# Antibody design against a group II intron maturase domain

The target was a group II intron maturase-specific domain-containing protein from Actinomycetes, possibly just one domain of it.

Target sequence: MHIGYTLGEFARWLNPIIRGWMQYYGAFYRTELYPLLKRINYYLMRWVRKKYRRLKTFKDFHRRWKQVTTAYPLFFAHWKWVQSIW

The starting binder was an antibody Fv with a heavy chain (HC) and a light chain (LC).

Starting sequences: VH: QVQLVQSGGEVKKPGASVKVSCKASGYIIIEYPISWVRQAPGQGLEWMGWIFELFGKIKYAQKVQGRVSMTIDTHTSTANMELRSLRSDDTAVYYCAKLDDFDDDSSSEEDMVVWGQGTTVTVSS VL: DVVMTQSPLSLPVTLGQPASISCRSSQSLLDDDGNTYLSWFQQRPGQSPRRLIYKVSNRDSGVPDRFSGSGSGTDFTLKISRVEAEDVGVYYCMQDVDDIITFGGGTKVEIK

Folding the sequences together gives this model.
Amino acid sequence: MHIGYTLGEFARWLNPIIRGWMQYYGAFYRTELYPLLKRINYYLMRWVRKKYRRLKTFKDFHRRWKQVTTAYPLFFAHWKWVQSIW
Amino acid sequence: QVQLVQSGGEVKKPGASVKVSCKASGYIIIEYPISWVRQAPGQGLEWMGWIFELFGKIKYAQKVQGRVSMTIDTHTSTANMELRSLRSDDTAVYYCAKLDDFDDDSSSEEDMVVWGQGTTVTVSS
Amino acid sequence: DVVMTQSPLSLPVTLGQPASISCRSSQSLLDDDGNTYLSWFQQRPGQSPRRLIYKVSNRDSGVPDRFSGSGSGTDFTLKISRVEAEDVGVYYCMQDVDDIITFGGGTKVEIK
């Protein structure tokens, strides 16, 4: 048994859905979408820390999260709008 | 399928630098750590460091600390290792390897450790 | 750094007979998460290394069941129940605790 998706497979699966939400709600309801997008980041953070051993005891994880979402703002479609977990 | 294909062999003089490239295919290169390991002729494996680009984490072996730089070029899916101030005892075959870094005991194809074919670097005067 | 000591350095074996390789670490390989990060690699002549065993005793996919790993703390063993011609090569133990990787010196397995 394996853990399932790679991070890239997750992005490939989720990005069309997230882009659809951003296009449909983005013109008039963008800020109301932000709590959902932050929730996605929260689950991504938990999944990454569980999946990757070198990250689960990774001190300053929140700082590194900001670095990665800034460096790769299109890895997940919503990171250009919402990078934070909180 | 995951593959790591390395750049061709090089001959260098002491004091020069060498850059070994490792092109990844079959996965997104920033998602997993890439490790660099060298093997001097007739000798065992020596770890040089690893880079986990997605989260900006890099670790170098103490023996090469200060002389080595590891980077990832995401546009070309290529890991690069540069070793500076070469000495004759840096003569070795240099390998890149994709690490699995999972918390649990997955053994699927996408989780496997994969090695490049090796790059021979010869340092001679 | 954690020093990994392998024995023997050379291991001539008759086809079909068992082989046993020892690896000792200078400190415990038990991590704070309760796992022991000890792996075994095989390097056939002229080839890149291949992982056989991870976390002491787990075989990688495609590794024959004649390979088994055991041990704890600082003492570890790789066993080949019946050596085949394709098992010729150098075997390395490796530790991966606290993000620093070190290898044992290697054990050359050859058919006598």

This design had no reliably modelled position on the target, and served as the first lead. All structures and binding effects here came from computation, not measurement. Numbering is sequential along each chain, rather than following an antibody scheme.

## The heavy-chain loops

The first variant made HC Ile30Leu in CDR-H1, where no contacts could yet be assigned. With this replacement, the modelled complex seemed more tightly bound, and the variant became the current lead. Leu30 lay against target Tyr72. Moving the side-chain branch outward may have given a better fit to that ring.

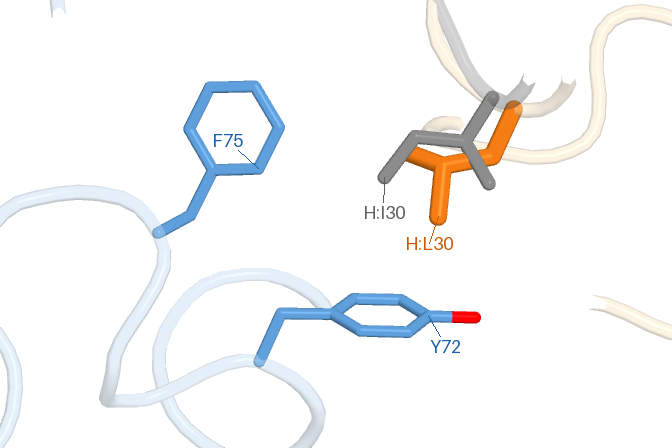
HC Ile30Leu beside target Tyr72 and Phe75, with the old side chain gray, the new one orange and target residues blue. These views use one predicted model apiece and draw its polar contacts as dashes; some don't hold up in repeat predictions, and the text doesn't count them.

Next came HC Phe55Ser in CDR-H2 and HC Asp103Phe in CDR-H3. Phe55 had rested on target Val48, Leu55, Phe61, Arg64 and Val68, while Asp103 had no stable partner. Predicted binding improved, and both replacements were kept. Ser55 only grazed the target, but Phe103 lay along target Lys50 through Arg53 and formed a backbone hydrogen bond with Lys51. HC Ile28 also reached target Phe75. A ring can pack against the long carbon stems of lysine and arginine, which may have helped, although the two replacements could not be separated.

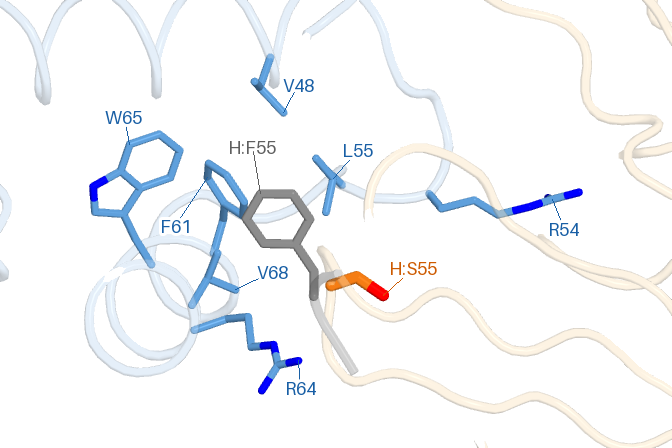
HC Phe55Ser near target Val48, Leu55, Phe61, Arg64 and Val68.

HC Trp50Tyr was paired with HC Phe102Trp. Trp50 had packed against target Arg54, and Phe102 against target Lys51 and Tyr52. The predicted consequence was a large loss of binding, so the lead stood. No dependable pose remained. Changing ring size at either site could have spoiled the fit.

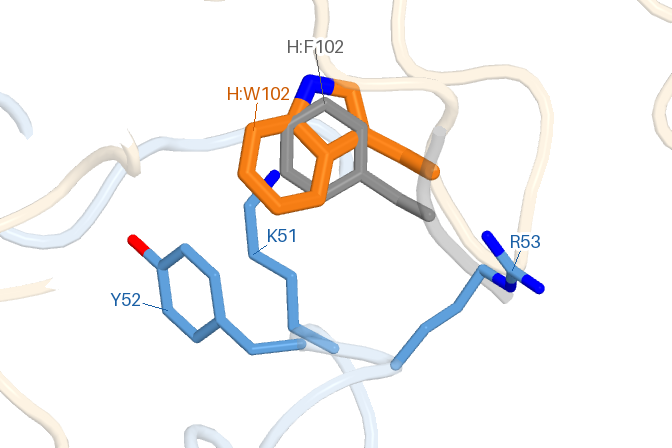
HC Phe102Trp near target Lys51, Tyr52 and Arg53.

## CDR-L3 and CDR-H3 along the basic stretch

LC Ile101Met altered a CDR-L3 residue that only brushed target Arg54. The model gave severely impaired binding, and the variant was dropped. Met101 found no lasting contact, while HC Asp100 lost its salt bridge to target Arg54 and HC Phe52 left target Leu55. The branched isoleucine may have supported neighbouring loops better than flexible methionine.

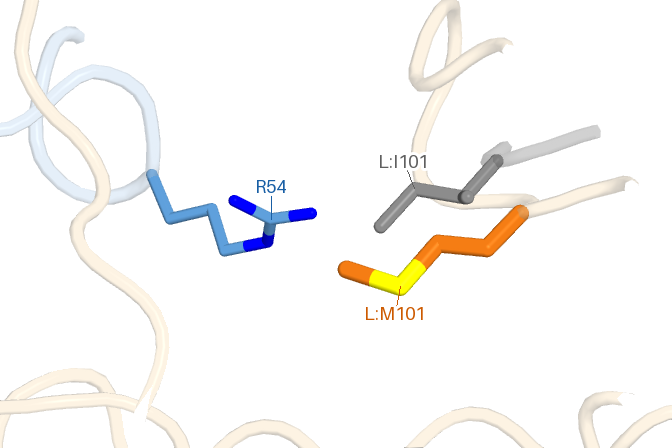
LC Ile101Met near target Arg54.

HC Phe103Asp came with LC Asp96Thr. Phe103 had covered target Lys50 through Arg53, and Asp96 had formed salt bridges with target Arg53 and Arg54. The modelled complex seemed more loosely bound, and neither replacement was kept. Asp103 paired with target Lys51, and Thr96 hydrogen-bonded to both arginines. These contacts apparently did not repay the combined loss of ring packing and the original salt bridges.

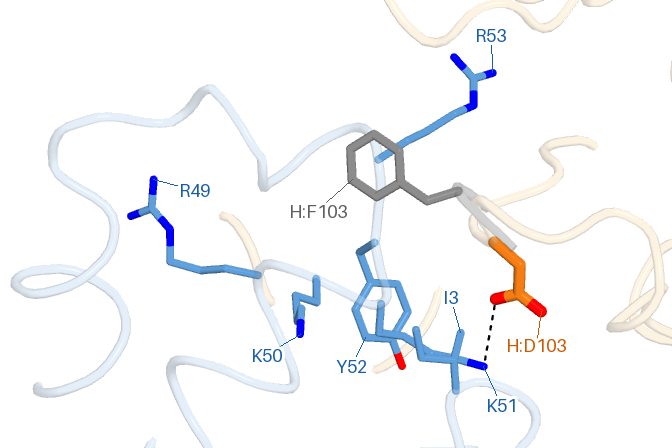
HC Phe103Asp near target Lys50, Lys51, Tyr52 and Arg53.

HC Phe102Trp was then made alone, at the ring touching target Lys51 and Tyr52. The complex showed much weaker predicted binding, leaving the lead unchanged. Trp102 retained only Lys51, and the salt bridge to target Arg54 passed from HC Asp100 to HC Asp101. The larger ring probably displaced the loop, and could by itself account for the earlier loss alongside HC Trp50Tyr.

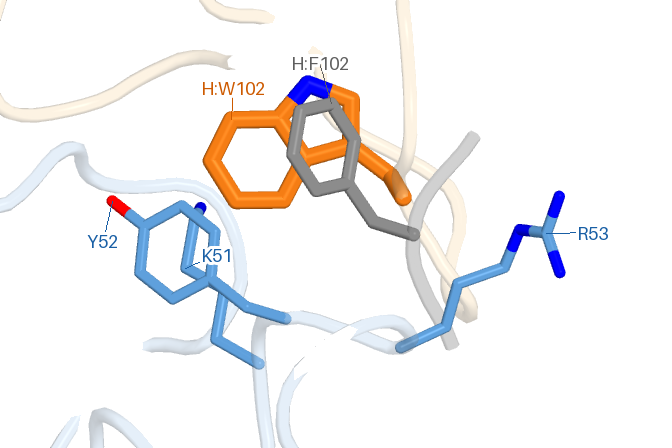
HC Phe102Trp beside target Lys51, Tyr52 and Arg53.

HC Asp100Trp replaced an acid that formed a salt bridge with target Arg54. The computed result was a large loss, and the variant was discarded. The Fv could no longer be placed reliably, plausibly because a bulky neutral ring both removed the charge pair and crowded the loop.

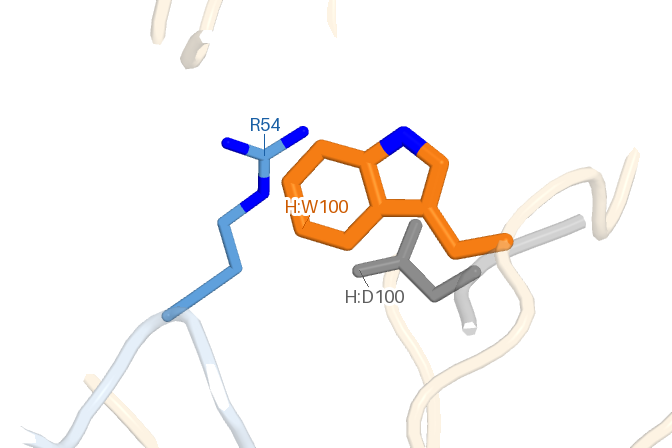
HC Asp100Trp near target Arg54.

HC Tyr32His was combined with LC Asp99Asn. Tyr32 had lightly touched target Thr6, Lys51 and Tyr52, and Asp99 had formed a salt bridge with target Arg54. The model gave greatly improved binding, making this the current lead. His32 had no persistent contact, Asn99 hydrogen-bonded to Arg54, and HC Glu31 gained a hydrogen bond to the backbone of target Leu7. These modest changes did not explain so large a gain, and neither replacement could be credited alone.

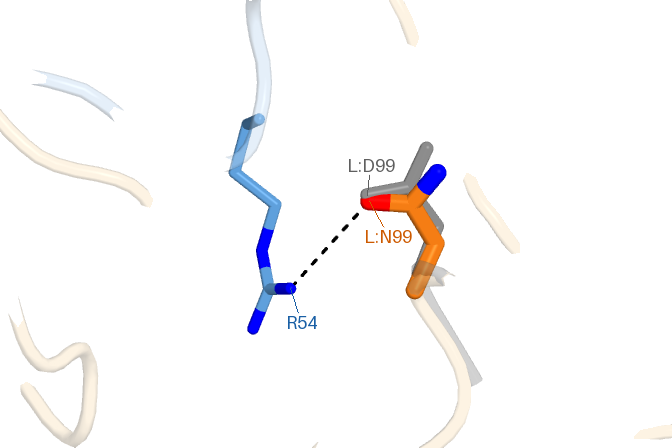
LC Asp99Asn near target Arg54.

## The aromatic contacts and their charged neighbours

HC Phe52Tyr accompanied HC Phe103Asp. Phe52 had packed against target Tyr52, Arg54 and Leu55, while Phe103 in the current lead also reached target Lys56. The complex seemed far more loosely bound in the model, and the pair was rejected. No credible pose emerged. Burying a new hydroxyl, removing the ring at HC 103, or both may have been responsible.

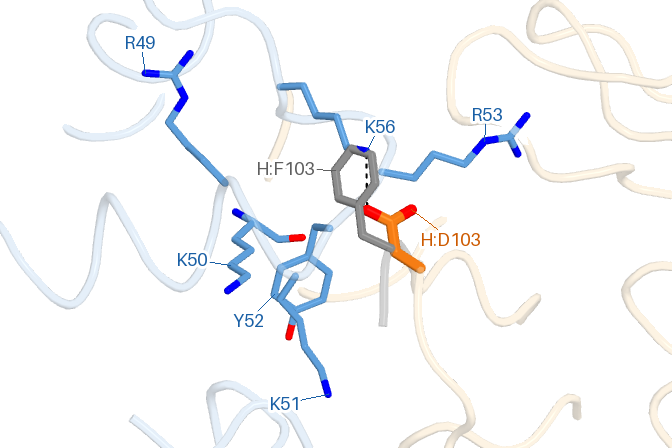
HC Phe103Asp near target Lys50 through Arg53 and Lys56.

HC Asp111Ile changed a CDR-H3 residue that formed a salt bridge with target Lys51. Predicted binding was strongly impaired, so the lead stood. Ile111 made no stable contact, and HC Ser108 and Glu110 lost their hydrogen bonds to target Glu9 and Thr6, respectively. The salt bridge had probably anchored this part of the loop.

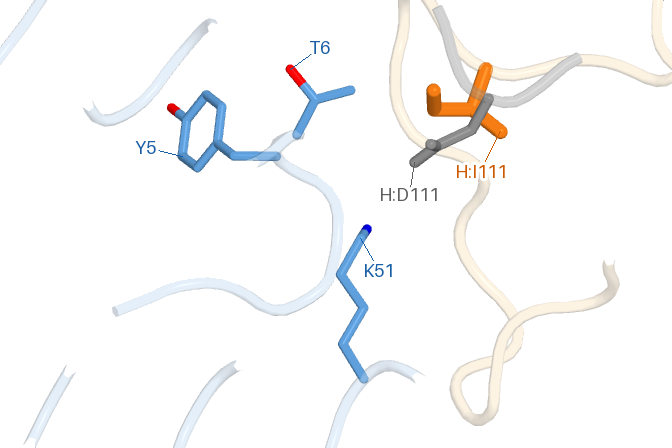
HC Asp111Ile near target Tyr5, Thr6 and Lys51.

HC Leu54Phe was joined by LC Asp96Glu. Leu54 had nestled among target Val48, Tyr52, Trp65 and Val68, and Asp96 had bridged target Arg53 and Arg54. The predicted effect was a large loss, and neither was retained. The pose became uncertain. Both replacements preserved chemical character while adding size, suggesting that at least one site had little room.

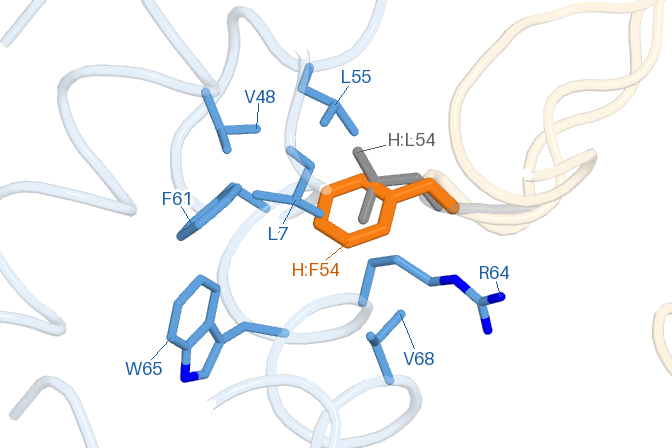
HC Leu54Phe among target Val48, Leu55, Phe61, Trp65 and Val68.

HC Leu54Ile and HC Ser55Ile changed the same pocket-filling leucine and its neighbour, which lay against target Phe58. The model gave much poorer binding, and the lead was unchanged. Again the Fv had no reliable placement. Adjacent side chains branching close to the backbone may have strained the CDR-H2 turn.

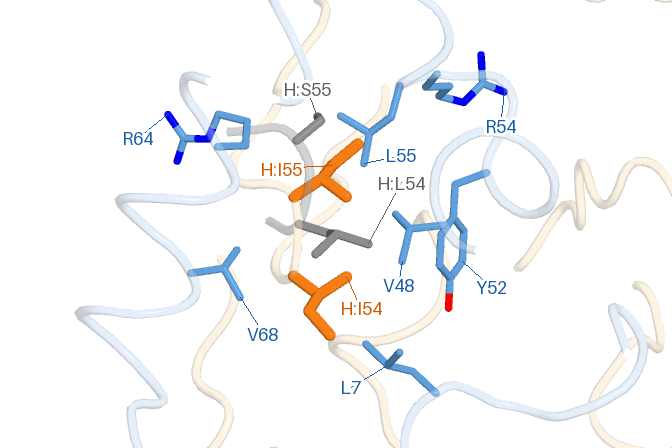
HC Leu54Ile and Ser55Ile near target Val48, Tyr52, Leu55, Arg64 and Val68.

LC Asp96Ile replaced the acid shared by target Arg53 and Arg54. The modelled complex seemed far more loosely bound, and the variant was set aside. Ile96 scarcely reached Arg54, the pose shifted, and HC Trp50 and Phe52 lost their packing on that arginine. Asp96 had probably held both arginines in place, which a hydrocarbon could not do.

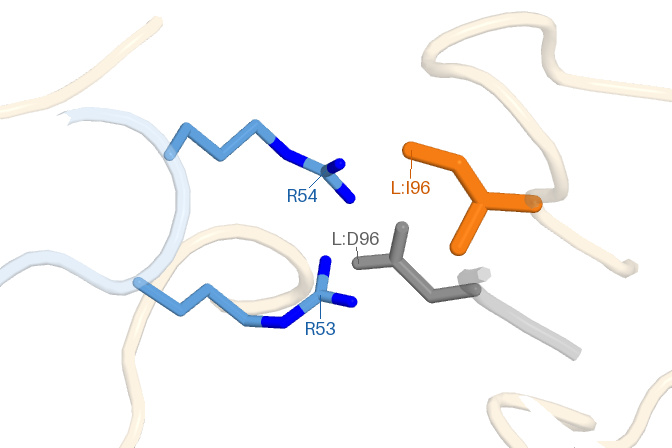
LC Asp96Ile near target Arg53 and Arg54.

HC Phe102Tyr was paired with HC Asp111Asn. Both original residues met target Lys51, the ring by packing and the acid by charge, and Phe102 also touched target Tyr52. Predicted binding was impaired, so neither was adopted. Tyr102 kept both partners, but Asn111 had none, and HC Phe103 lost its backbone bond to Lys51. The missing charge was a plausible cause, although the added hydroxyl could have contributed.

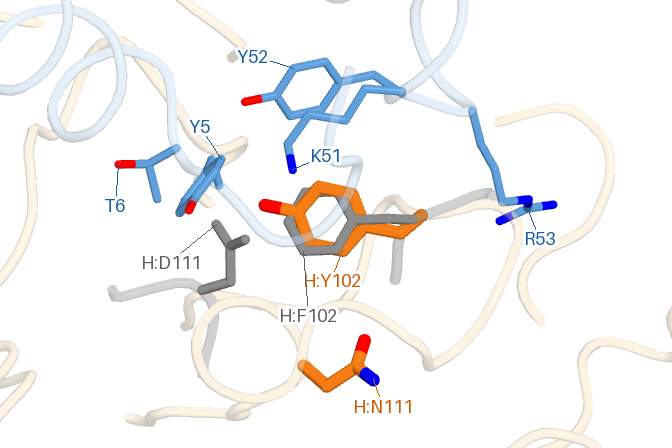
HC Phe102Tyr and Asp111Asn near target Thr6, Lys51 and Tyr52.

## The target's N-terminal region and Tyr52

HC Asp105Val altered a CDR-H3 residue that skimmed target Ile3 and Gly4. It made essentially no difference to predicted binding, and the lead was retained. Val105 formed a backbone hydrogen bond with Ile3, and HC His32 and Pro33 reached target Tyr52. HC Leu54 left that tyrosine, and HC Asp100 lost its salt bridge. The gains and losses may have cancelled.

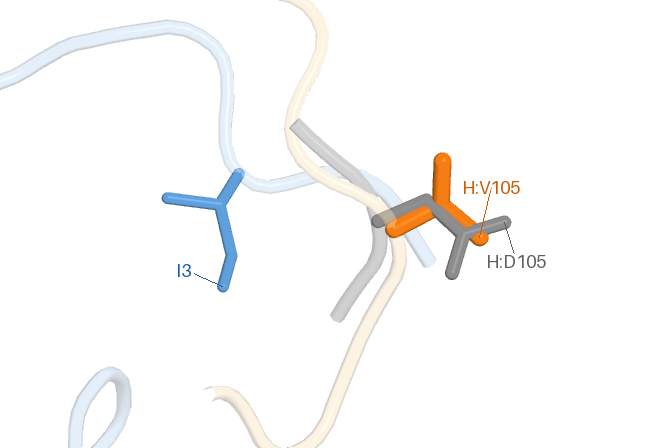
HC Asp105Val near target Ile3.

HC Phe52Trp came with HC Asp111Ile. Phe52 had contacted target Tyr52, Arg54 and Leu55, and Asp111 had paired with target Lys51. The model gave sharply impaired binding, and the variant was dropped. Trp52 preserved its predecessor's contacts, while Ile111 again had no stable partner. Because Asp111Ile alone had caused a large loss, the effect of the tryptophan remained unresolved.

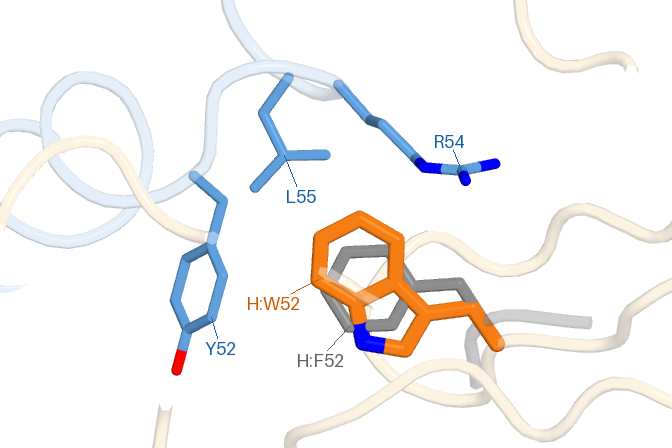
HC Phe52Trp near target Tyr52, Arg54 and Leu55.

HC Glu31Gln changed a CDR-H1 residue that hydrogen-bonded to the backbone of target Leu7 and Gly8 and packed against target Leu7 and Phe75. The modelled complex seemed about as tightly bound, and the lead stood. Gln31 lost the packing but kept the hydrogen bonds, suggesting that this site did not require a charge.

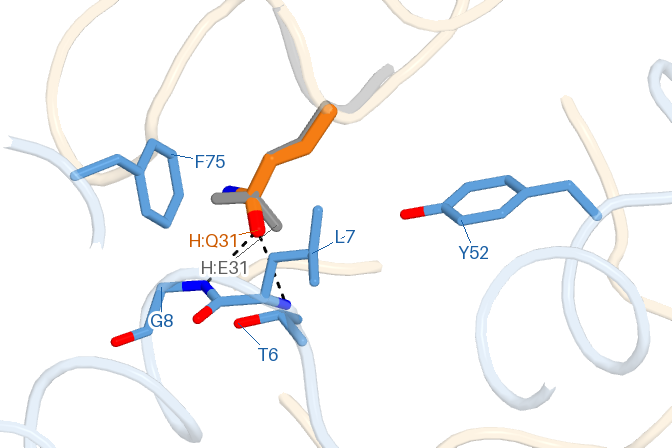
HC Glu31Gln near target Leu7, Gly8, Tyr52 and Phe75.

## The whole interface

The best design carried HC Ile30Leu, Tyr32His, Phe55Ser and Asp103Phe with LC Asp99Asn. It had a confidently modelled interface and far better predicted binding than the start.

Final sequences: VH: QVQLVQSGGEVKKPGASVKVSCKASGYIILEHPISWVRQAPGQGLEWMGWIFELSGKIKYAQKVQGRVSMTIDTHTSTANMELRSLRSDDTAVYYCAKLDDFFDDSSSEEDMVVWGQGTTVTVSS VL: DVVMTQSPLSLPVTLGQPASISCRSSQSLLDDDGNTYLSWFQQRPGQSPRRLIYKVSNRDSGVPDRFSGSGSGTDFTLKISRVEAEDVGVYYCMQDVDNIITFGGGTKVEIK

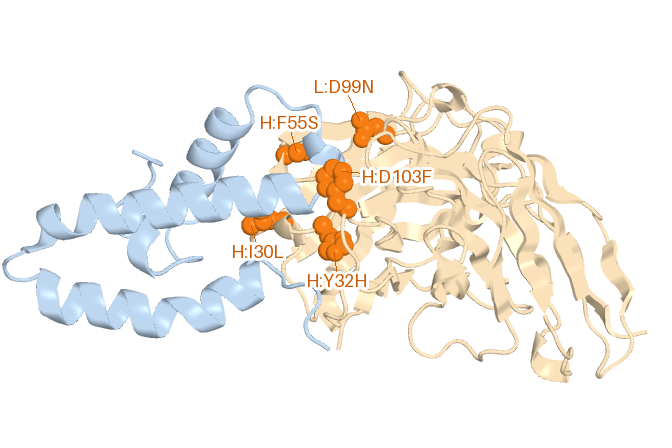
The final complex, with the target pale blue, the binder pale orange and side chains differing from the start as orange spheres.

The predictions favored a binder that met the target's Lys50 to Lys56 stretch with both acids and rings. The clearest support was for aspartate at LC 96, facing target Arg53 and Arg54, and at HC 111, facing target Lys51. Aspartate at HC 100 also paired with Arg54. Phenylalanines at HC 52, 102 and 103 and tryptophan at HC 50 packed along the same stretch, though only some were varied alone or supported by more than one variant. Leucine suited HC 30, beside target Tyr72 and Phe75, and HC 54, in the pocket around target Val48 and Trp65.

Negative charge was not favored everywhere: the best design had neutral residues at LC 99 and HC 103, and HC 31 and 105 tolerated losing their acids. The predictions argued against hydrophobic replacements at the anchoring aspartates, tryptophan at HC 102, methionine at LC 101 and, less certainly, bulkier or differently branched residues at HC 54 and 55.